Reading substitutions in an antibody against a DUF3263 protein

The target is a DUF3263 domain-containing protein from Microbacteriaceae, possibly one domain of a longer chain. The site is mostly helical, with flanking loops.

Target sequence: MHVAQPSAKAAHDDLTELEAALLEFEELHPAHSLAKADALRDRFGMSPARYYQTLGILIESSAALRAHPLLVGRLRRTRDERRLRRRGDGSRATQ

Starting antibody Fv, heavy-chain and light-chain variable domains: VH: DVQLVESGGGLVQPGGSRKLSCAASGFTFSSYEMHWVRQAPEKGLEWVAYISKDGSEKYYADTVKGRFTISRDNPKNTLFLQMTSLRSEDTAMYYCARETDIGLGLTGIFDVWGAGTTVTVSS VL: DIQLTQSPASLAVSLGQRVTISCRASESLTLGSLSSLQWYQQKPGQPPKLLIYAASILQSGVPARFSGSGSGTDFSLNIHPVEEDDIAMYFCQQSQKYPLTFGGGTKLEIK

Here is the predicted structure of the unmutated complex.
Amino acid sequence: MHVAQPSAKAAHDDLTELEAALLEFEELHPAHSLAKADALRDRFGMSPARYYQTLGILIESSAALRAHPLLVGRLRRTRDERRLRRRGDGSRATQ
Amino acid sequence: DVQLVESGGGLVQPGGSRKLSCAASGFTFSSYEMHWVRQAPEKGLEWVAYISKDGSEKYYADTVKGRFTISRDNPKNTLFLQMTSLRSEDTAMYYCARETDIGLGLTGIFDVWGAGTTVTVSS
Amino acid sequence: DIQLTQSPASLAVSLGQRVTISCRASESLTLGSLSSLQWYQQKPGQPPKLLIYAASILQSGVPARFSGSGSGTDFSLNIHPVEEDDIAMYFCQQSQKYPLTFGGGTKLEIK
């Protein structure tokens, strides 16, 4: 993974209009709530399930990282902490 | 028509062995992490084992660790649970379950289950 | 391990009533803005069926009369209005860390 300083041209060229709008929406509405779910439905025709799945794919994108480095960085760190907690007692069996 | 079908259950003596199979259809099996979950009448639901998409990572409940081995054959769309040193407390309905990932590291959500296969360990 | 305590163990209600089933976790299931708590329905002779994930997000195809709420250690499944098709066992399940664990279940009956 490489991190570059975001630029307006790189963000617009590499992200679809929907993708950019979803990242901006997450910047403004980080906490999940009934109001967020309603706004997702009203503004994007999107269920929370579709939204979070889409966001999870999107944060893997270098274009998203360039456009929203602090947001994407935070979301990746939370994702990684969830994955680490799932390791349980540390007794990972390797096949 | 996403489907999981378990087989290989039956009656077995304590100390015995049994290999369960789970045949997957209607979806890209190799794209999903898979689990075994069991249900005994008096214990409810108990998670048993996890396997990653490519089979490289495996986790087990302490109650079965060292006795059970989860594996998968992705070309054949089949999940397995090799059980050894069976005990009466292993008597249960065994389900295979498909994990879904809703994104952002939120996993461990079982969106598809098989109908189950019963293992009975006579005491 | 994270223990999940469901209450009540069983209940019987009239059609059209509201049911609330509680699930309490021995440690927090919330990380960031989302909780790793699922609800399943299990009818006799059938495997569990996913109803709700991430505490409050409804699985596709599940009727809107099911809803979930809560955060941290305290969670609820709500059914309103209760219909005859809802006779089942209900289980909560956490995916915050391994081993993944389930609540003891709640049996719902119609009077």

Residues are numbered sequentially along each chain, not by an antibody scheme. All structures are computed, and every effect on binding comes from a calculated interface score rather than an experiment. Each round alters the reference, meaning the best design so far.

Light-chain Ser56 grazes target His32, so what does S56W do? Predicted affinity is essentially unchanged, and the reference stays. The tryptophan lies against target His32, Pro48 and Tyr52, but light-chain Leu34 loses His32, so the gain may be offset.

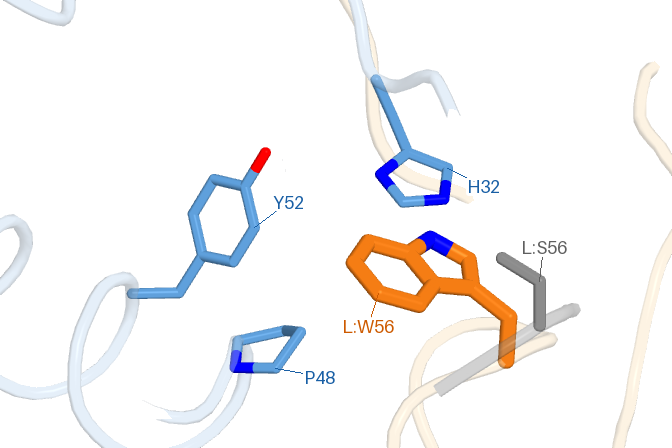
Light-chain S56W near target His32, Pro48 and Tyr52, with the old side chain gray, the new one orange and target residues blue. In every panel, a dashed line is a polar contact in that particular model; the text follows the consensus of the predictions, so the two can differ.

Heavy-chain Thr100, in CDR-H3, has no steady target contact; what comes of T100V? The predicted effect is positive, and this becomes the reference. Valine makes no steady contact either, and two contacts elsewhere disappear, so the interface does not explain the gain. Replacing a hydroxyl with a methyl may suit the loop's own packing.

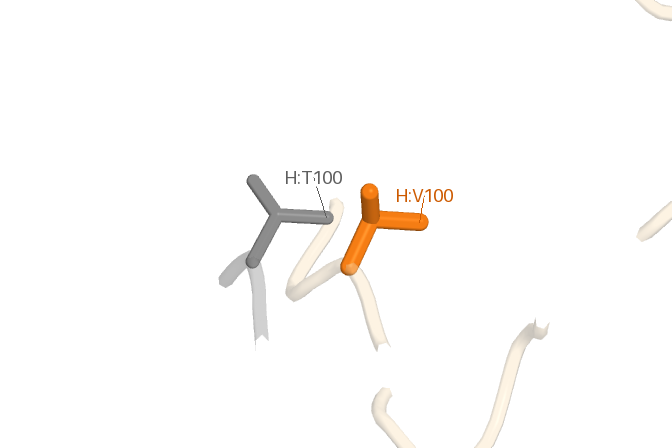
Heavy-chain T100V, with no target residue near enough to draw.

Heavy-chain Leu106 rests against target Arg82. How does L106D fare? Predicted affinity falls sharply. Aspartate hardly reaches Arg82, and light-chain Gln96 loses target Arg85. Arginine has a hydrocarbon stem as well as a charged tip, and covering the stem probably matters more here than offering an opposite charge.

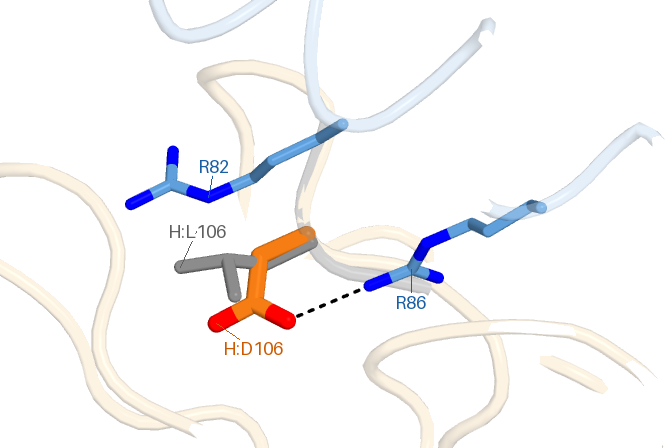
Heavy-chain L106D beside target Arg82 and Arg86.

What happens with heavy-chain G103H, where glycine just brushes target Tyr52 and Gln53? The variant is inferior by the score. Histidine contacts target Gln53 and Gly56, and heavy-chain Glu99 gains a salt bridge to target Arg86, but heavy-chain Asp101 and Ile102 lose their backbone hydrogen bonds to Gln53. The added bulk probably nudges the loop off the helix.

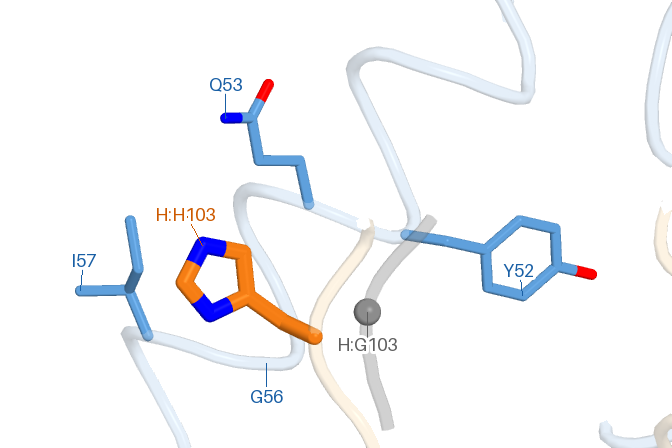
Heavy-chain G103H among target Tyr52, Gln53, Gly56 and Ile57.

Heavy-chain Tyr59 touches target Ser91, heavy-chain Leu104 covers target Leu55 and Gly56 while its backbone bonds to Arg82, and light-chain Leu34 meets target Tyr52. What follows from heavy-chain Y59K and L104I with light-chain L34G? The predicted effect is negative. Isoleucine keeps Leu55 and the Arg82 bond and trades Gly56 for Tyr52, while lysine and glycine make only marginal contacts. Lost leucine packing could contribute, but no substitution can be singled out.

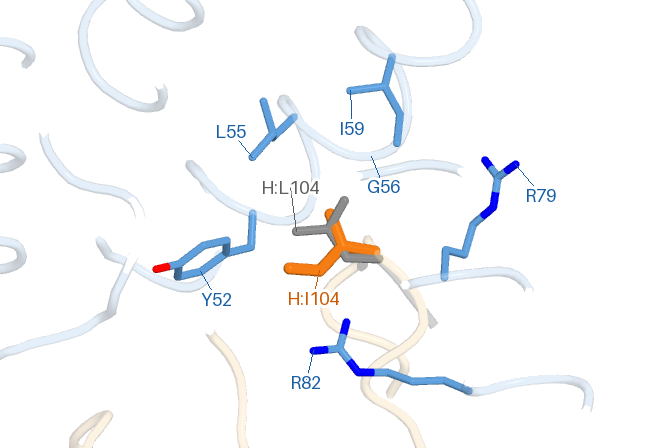
Heavy-chain L104I near target Tyr52, Leu55, Gly56 and Arg82.

What about heavy-chain D101L and G105R with light-chain K97Y? Asp101 has a backbone hydrogen bond to target Gln53, Gly105 skims target Arg79, Arg82 and Arg86, and Lys97 touches target Asp89. The combination is predicted to be severely damaging, and the complex can no longer be placed reliably. An arginine among arginines could crowd and repel, though the other substitutions may share the blame.

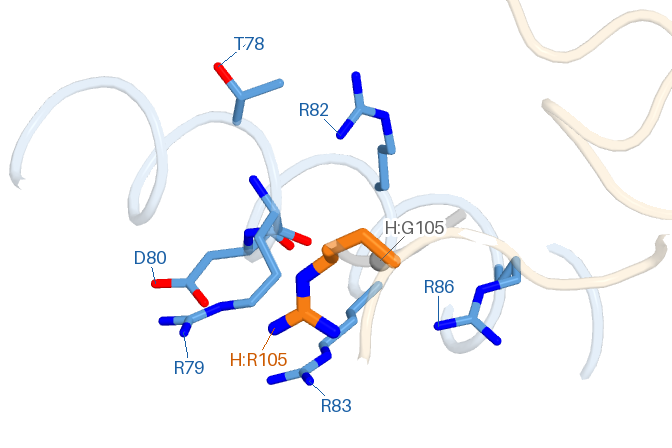
Heavy-chain G105R overlaid on the reference pose, near target Arg79, Arg82 and Arg86.

Light-chain Tyr53, a framework residue, lies at the fringe of target Pro48 and Ala49. Where does Y53F lead? It is predicted to be tolerated, with no clear gain, so the reference stays. Phenylalanine settles against Ala49, and the hydroxyl appears dispensable.

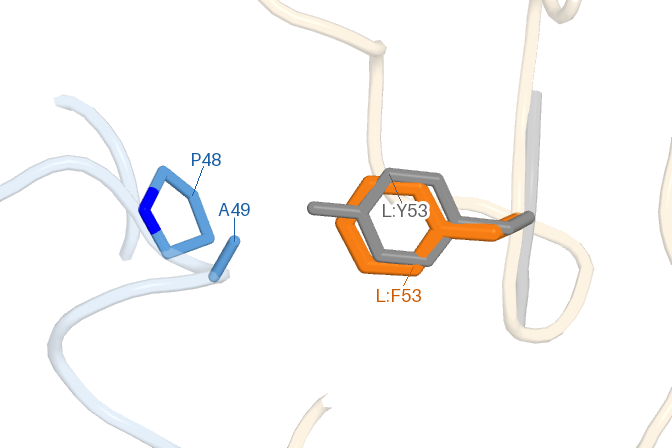
Light-chain Y53F beside target Pro48 and Ala49.

How does the design respond to heavy-chain Y59P, at the tyrosine touching target Ser91? Predicted affinity holds level, and the substitution is not kept. Proline has no steady target contact, suggesting that the Ser91 contact is worth little.

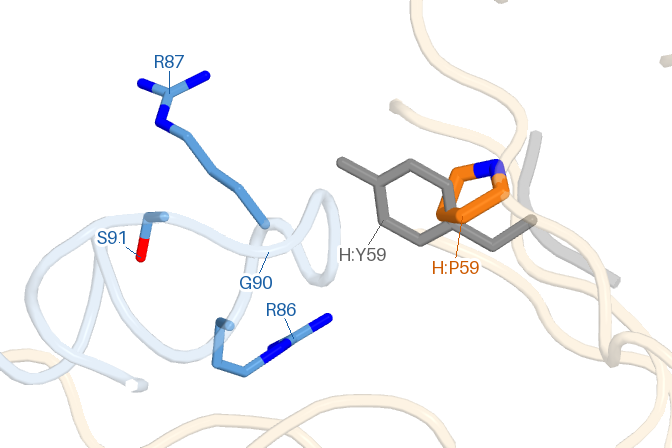
Heavy-chain Y59P near target Arg86, Arg87, Gly90 and Ser91.

What does heavy-chain L104Q do on its own, replacing the leucine over target Leu55 and Gly56? Predicted affinity falls. The backbone bond to target Arg82 survives, but both packing contacts go, as does the bond from heavy-chain Ile102 to target Gln53. A polar amide is probably a poor match for this nonpolar patch.

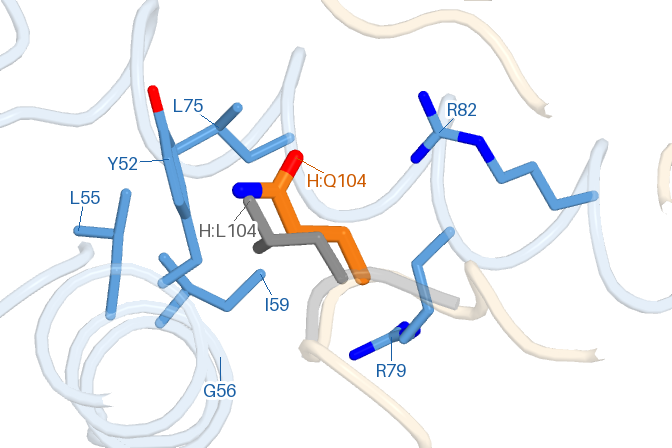
Heavy-chain L104Q among target Leu55, Gly56, Ile59, Leu75 and Arg82.

Heavy-chain Tyr59 touches target Ser91, heavy-chain Thr107 hydrogen-bonds to and leans on target Arg86, and light-chain Ile57 contacts target His32, Pro48 and Tyr52. What is the result of heavy-chain Y59W and T107E with light-chain I57H? The design is far inferior by the score. Yet tryptophan reaches target Arg87, Arg92 and Ala93, glutamate forms a salt bridge with Arg86, and histidine keeps the isoleucine's partners while hydrogen-bonding to His32. These contacts do not explain the loss, although burying polar groups can cost more than their bonds return.

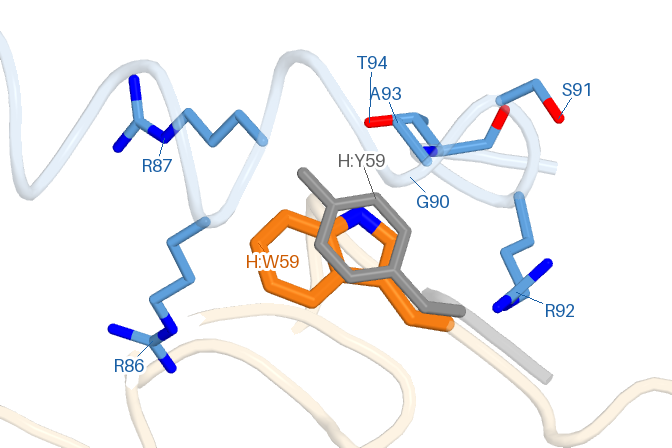
Heavy-chain Y59W near target Arg87, Ser91, Arg92 and Ala93.

How do light-chain S28W, L34Y and I57Y work together? Ser28 grazes target Arg85, Leu34 meets target Tyr52, and Ile57 sits against target His32, Pro48 and Tyr52. The predicted effect is strongly negative, and no dependable binding arrangement emerges. The larger rings may overfill the space, particularly around Tyr52, but their effects cannot be separated.

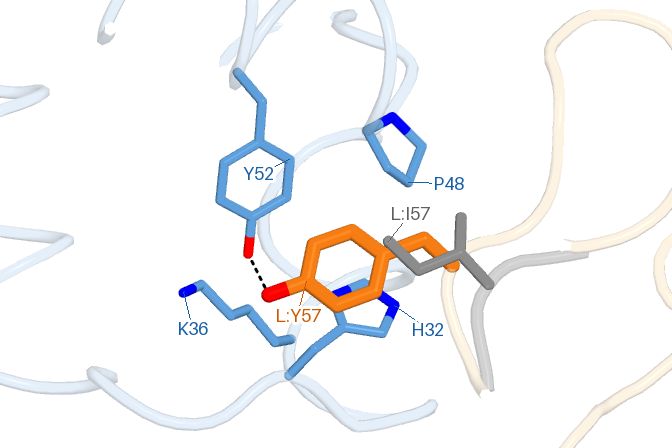
Light-chain I57Y near target His32, Lys36, Pro48 and Tyr52.

Light-chain Leu34 and Ile57 share target Tyr52, and light-chain Gln96 lies along target Arg85. What if they undergo L34I, I57G and Q96K? Predicted affinity drops steeply, and the model cannot settle on a complex. Reshaping one nonpolar side chain, removing another and setting a positive charge beside arginine are all plausible causes.

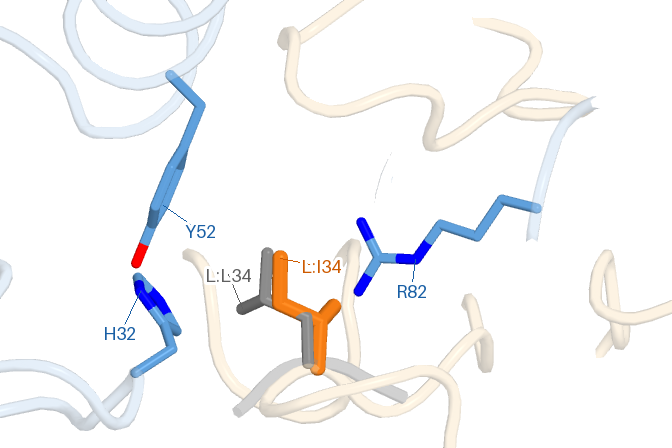
Light-chain L34I near target His32, Tyr52 and Arg82.

Within heavy-chain CDR-H3, Glu99 brushes target Arg86, Leu104 contacts target Leu55, Gly56 and Arg82, and Leu106 rests on Arg82. What do E99Q, L104P and L106S bring? They are predicted to be highly damaging, leaving the docking uncertain. Losing both leucines fits the single substitutions at those positions, though proline's rigidity and the missing charge may also matter.

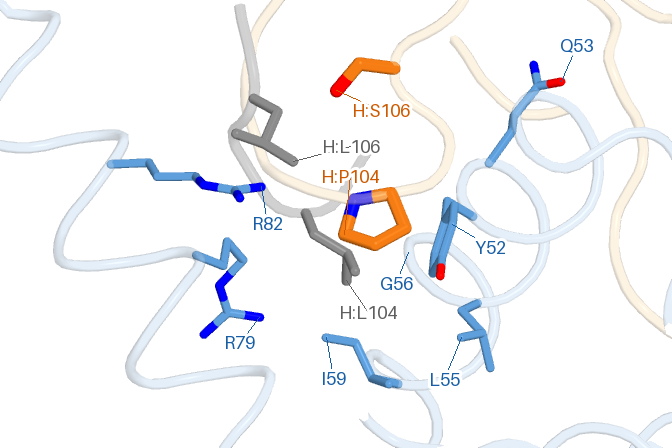
Heavy-chain L104P and L106S near target Tyr52, Leu55, Gly56 and Arg82.

Light-chain Gly32 makes only a faint contact with target Thr78, so how does G32L compare? It is inferior by the score. Leucine does pack against Thr78, but heavy-chain Leu104 loses target Leu55 and Gly56, and light-chain Leu31 loses target Arg85. A bulky side chain here seems to disturb more valuable packing.

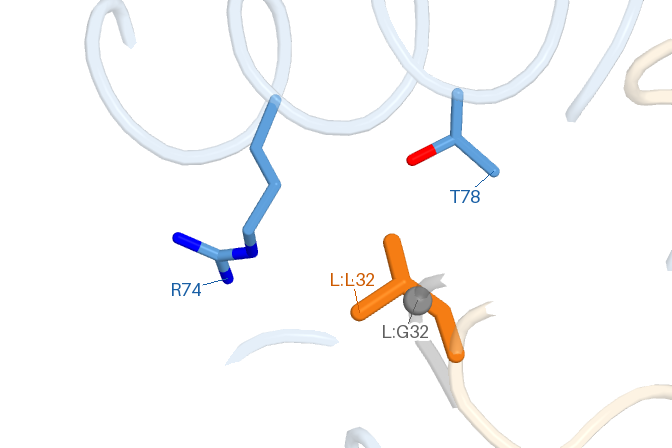
Light-chain G32L beside target Arg74 and Thr78.

What does light-chain L34W alone do to the contact between Leu34 and target Tyr52? Predicted affinity falls a long way, and the antibody's placement becomes unreliable. Tryptophan is probably too large. Designs carrying glycine, tyrosine or isoleucine here also lose ground, consistent with a need for leucine's shape, although those carry other substitutions.

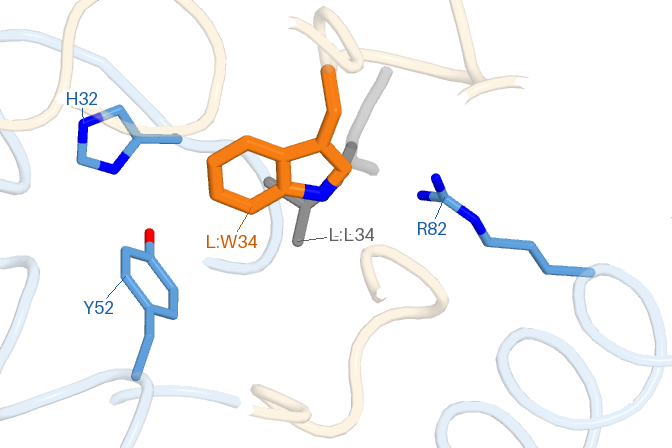
Light-chain L34W near target His32, Tyr52 and Arg82.

Heavy-chain Leu104 meets target Leu55, Gly56 and Arg82, heavy-chain Thr107 bonds to target Arg86, and light-chain Tyr53 skims target Pro48 and Ala49. How do heavy-chain L104H and T107I with light-chain Y53F turn out? The predicted effect is negative, and the pose shifts. Histidine finds target Glu26 and Tyr52, isoleucine touches Arg86 without a hydrogen bond, and phenylalanine meets Ala49. The bonds to target Gln53 vanish, and heavy-chain Asp101 approaches the like-charged target Glu60. Since Y53F alone is neutral, the heavy-chain pair is the likelier cause.

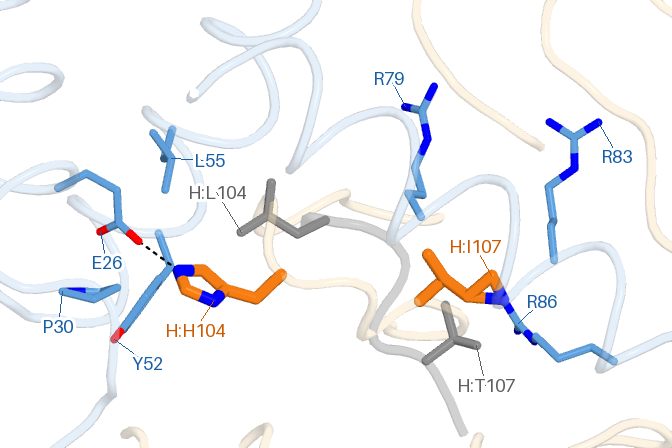
Heavy-chain L104H and T107I near target Glu26, Tyr52, Leu55 and Arg86.

Light-chain Tyr98 lies against target Arg86; what is the effect of Y98E? Predicted affinity rises, making this the reference. Glutamate forms salt bridges with target Arg86 and Arg87, contacts both side chains, and adds a backbone hydrogen bond to Arg86. Heavy-chain Tyr50 also bonds to Arg87, and heavy-chain Glu99 pairs with Arg86. This acid probably succeeds because it complements the charges while preserving the Arg86 packing.

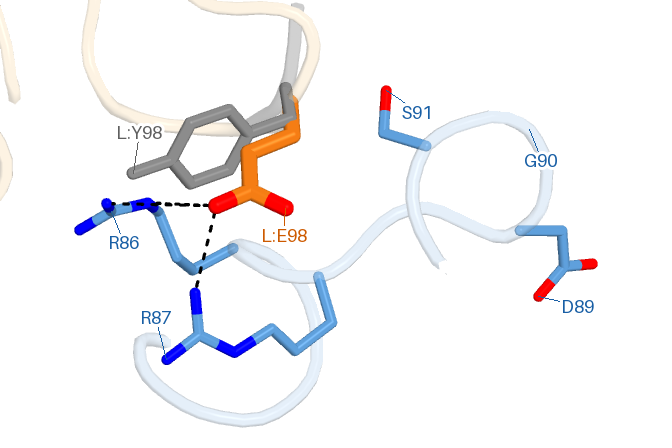
Light-chain Y98E near target Arg86, Arg87 and Asp89.

Heavy-chain Ile102 shares a backbone hydrogen bond with target Gln53, light-chain Gly32 grazes target Thr78 and Arg82, and light-chain Tyr53 grazes target Ala49. What comes of heavy-chain I102L with light-chain G32S and Y53I? The set is predicted to be advantageous and becomes the reference. Leucine keeps the Gln53 bond while reaching Ala49 and Tyr52, serine hydrogen-bonds to Thr78, and isoleucine has no steady contact. Heavy-chain Leu104 trades target Gly56 for Leu75. Added packing and a small polar partner for Thr78 may both help, but neither is isolated.

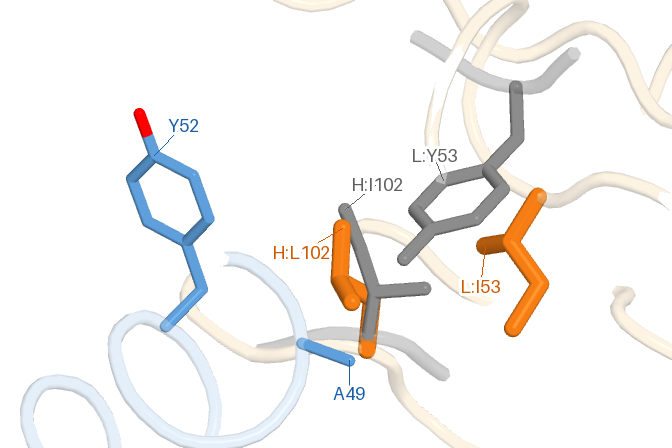
Heavy-chain I102L and light-chain Y53I near target Ala49 and Tyr52.

This design is the best overall, far superior to the start by the score and with a confidently modelled interface. It carries heavy-chain T100V and I102L and light-chain G32S, Y53I and Y98E.

Final sequence: VH: DVQLVESGGGLVQPGGSRKLSCAASGFTFSSYEMHWVRQAPEKGLEWVAYISKDGSEKYYADTVKGRFTISRDNPKNTLFLQMTSLRSEDTAMYYCAREVDLGLGLTGIFDVWGAGTTVTVSS VL: DIQLTQSPASLAVSLGQRVTISCRASESLTLSSLSSLQWYQQKPGQPPKLLIIAASILQSGVPARFSGSGSGTDFSLNIHPVEEDDIAMYFCQQSQKEPLTFGGGTKLEIK

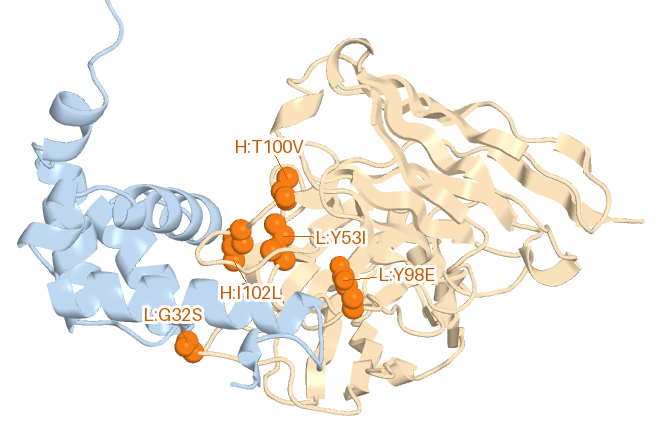
The final complex, with the target pale blue, the binder pale orange and side chains that differ from the start as orange spheres.

Against this target, the predictions favor aliphatic side chains on the helical surface. Heavy-chain Leu104 covers target Leu55, Ile59 and Leu75, while heavy-chain Leu102 and light-chain Leu34 and Ile57 gather around target Tyr52. Backbone hydrogen bonds hold target Gln53 and Arg82, the latter through heavy-chain Leu104 and light-chain Leu31. They also favor keeping heavy-chain Leu106, and valine at heavy-chain 100, although neither has a steady target contact in the final model.

At target Arg86 and Arg87, the favored partner is glutamate at light-chain 98, supported by heavy-chain Glu99, Thr107 and Tyr50. Light-chain 53 and 56 and heavy-chain 59 each accept some change without predicted gain. The predictions argue against bulk at heavy-chain 103 or light-chain 32 and 34, against polar replacements for heavy-chain Leu104 and Leu106, and against adding an acid merely because an arginine is nearby.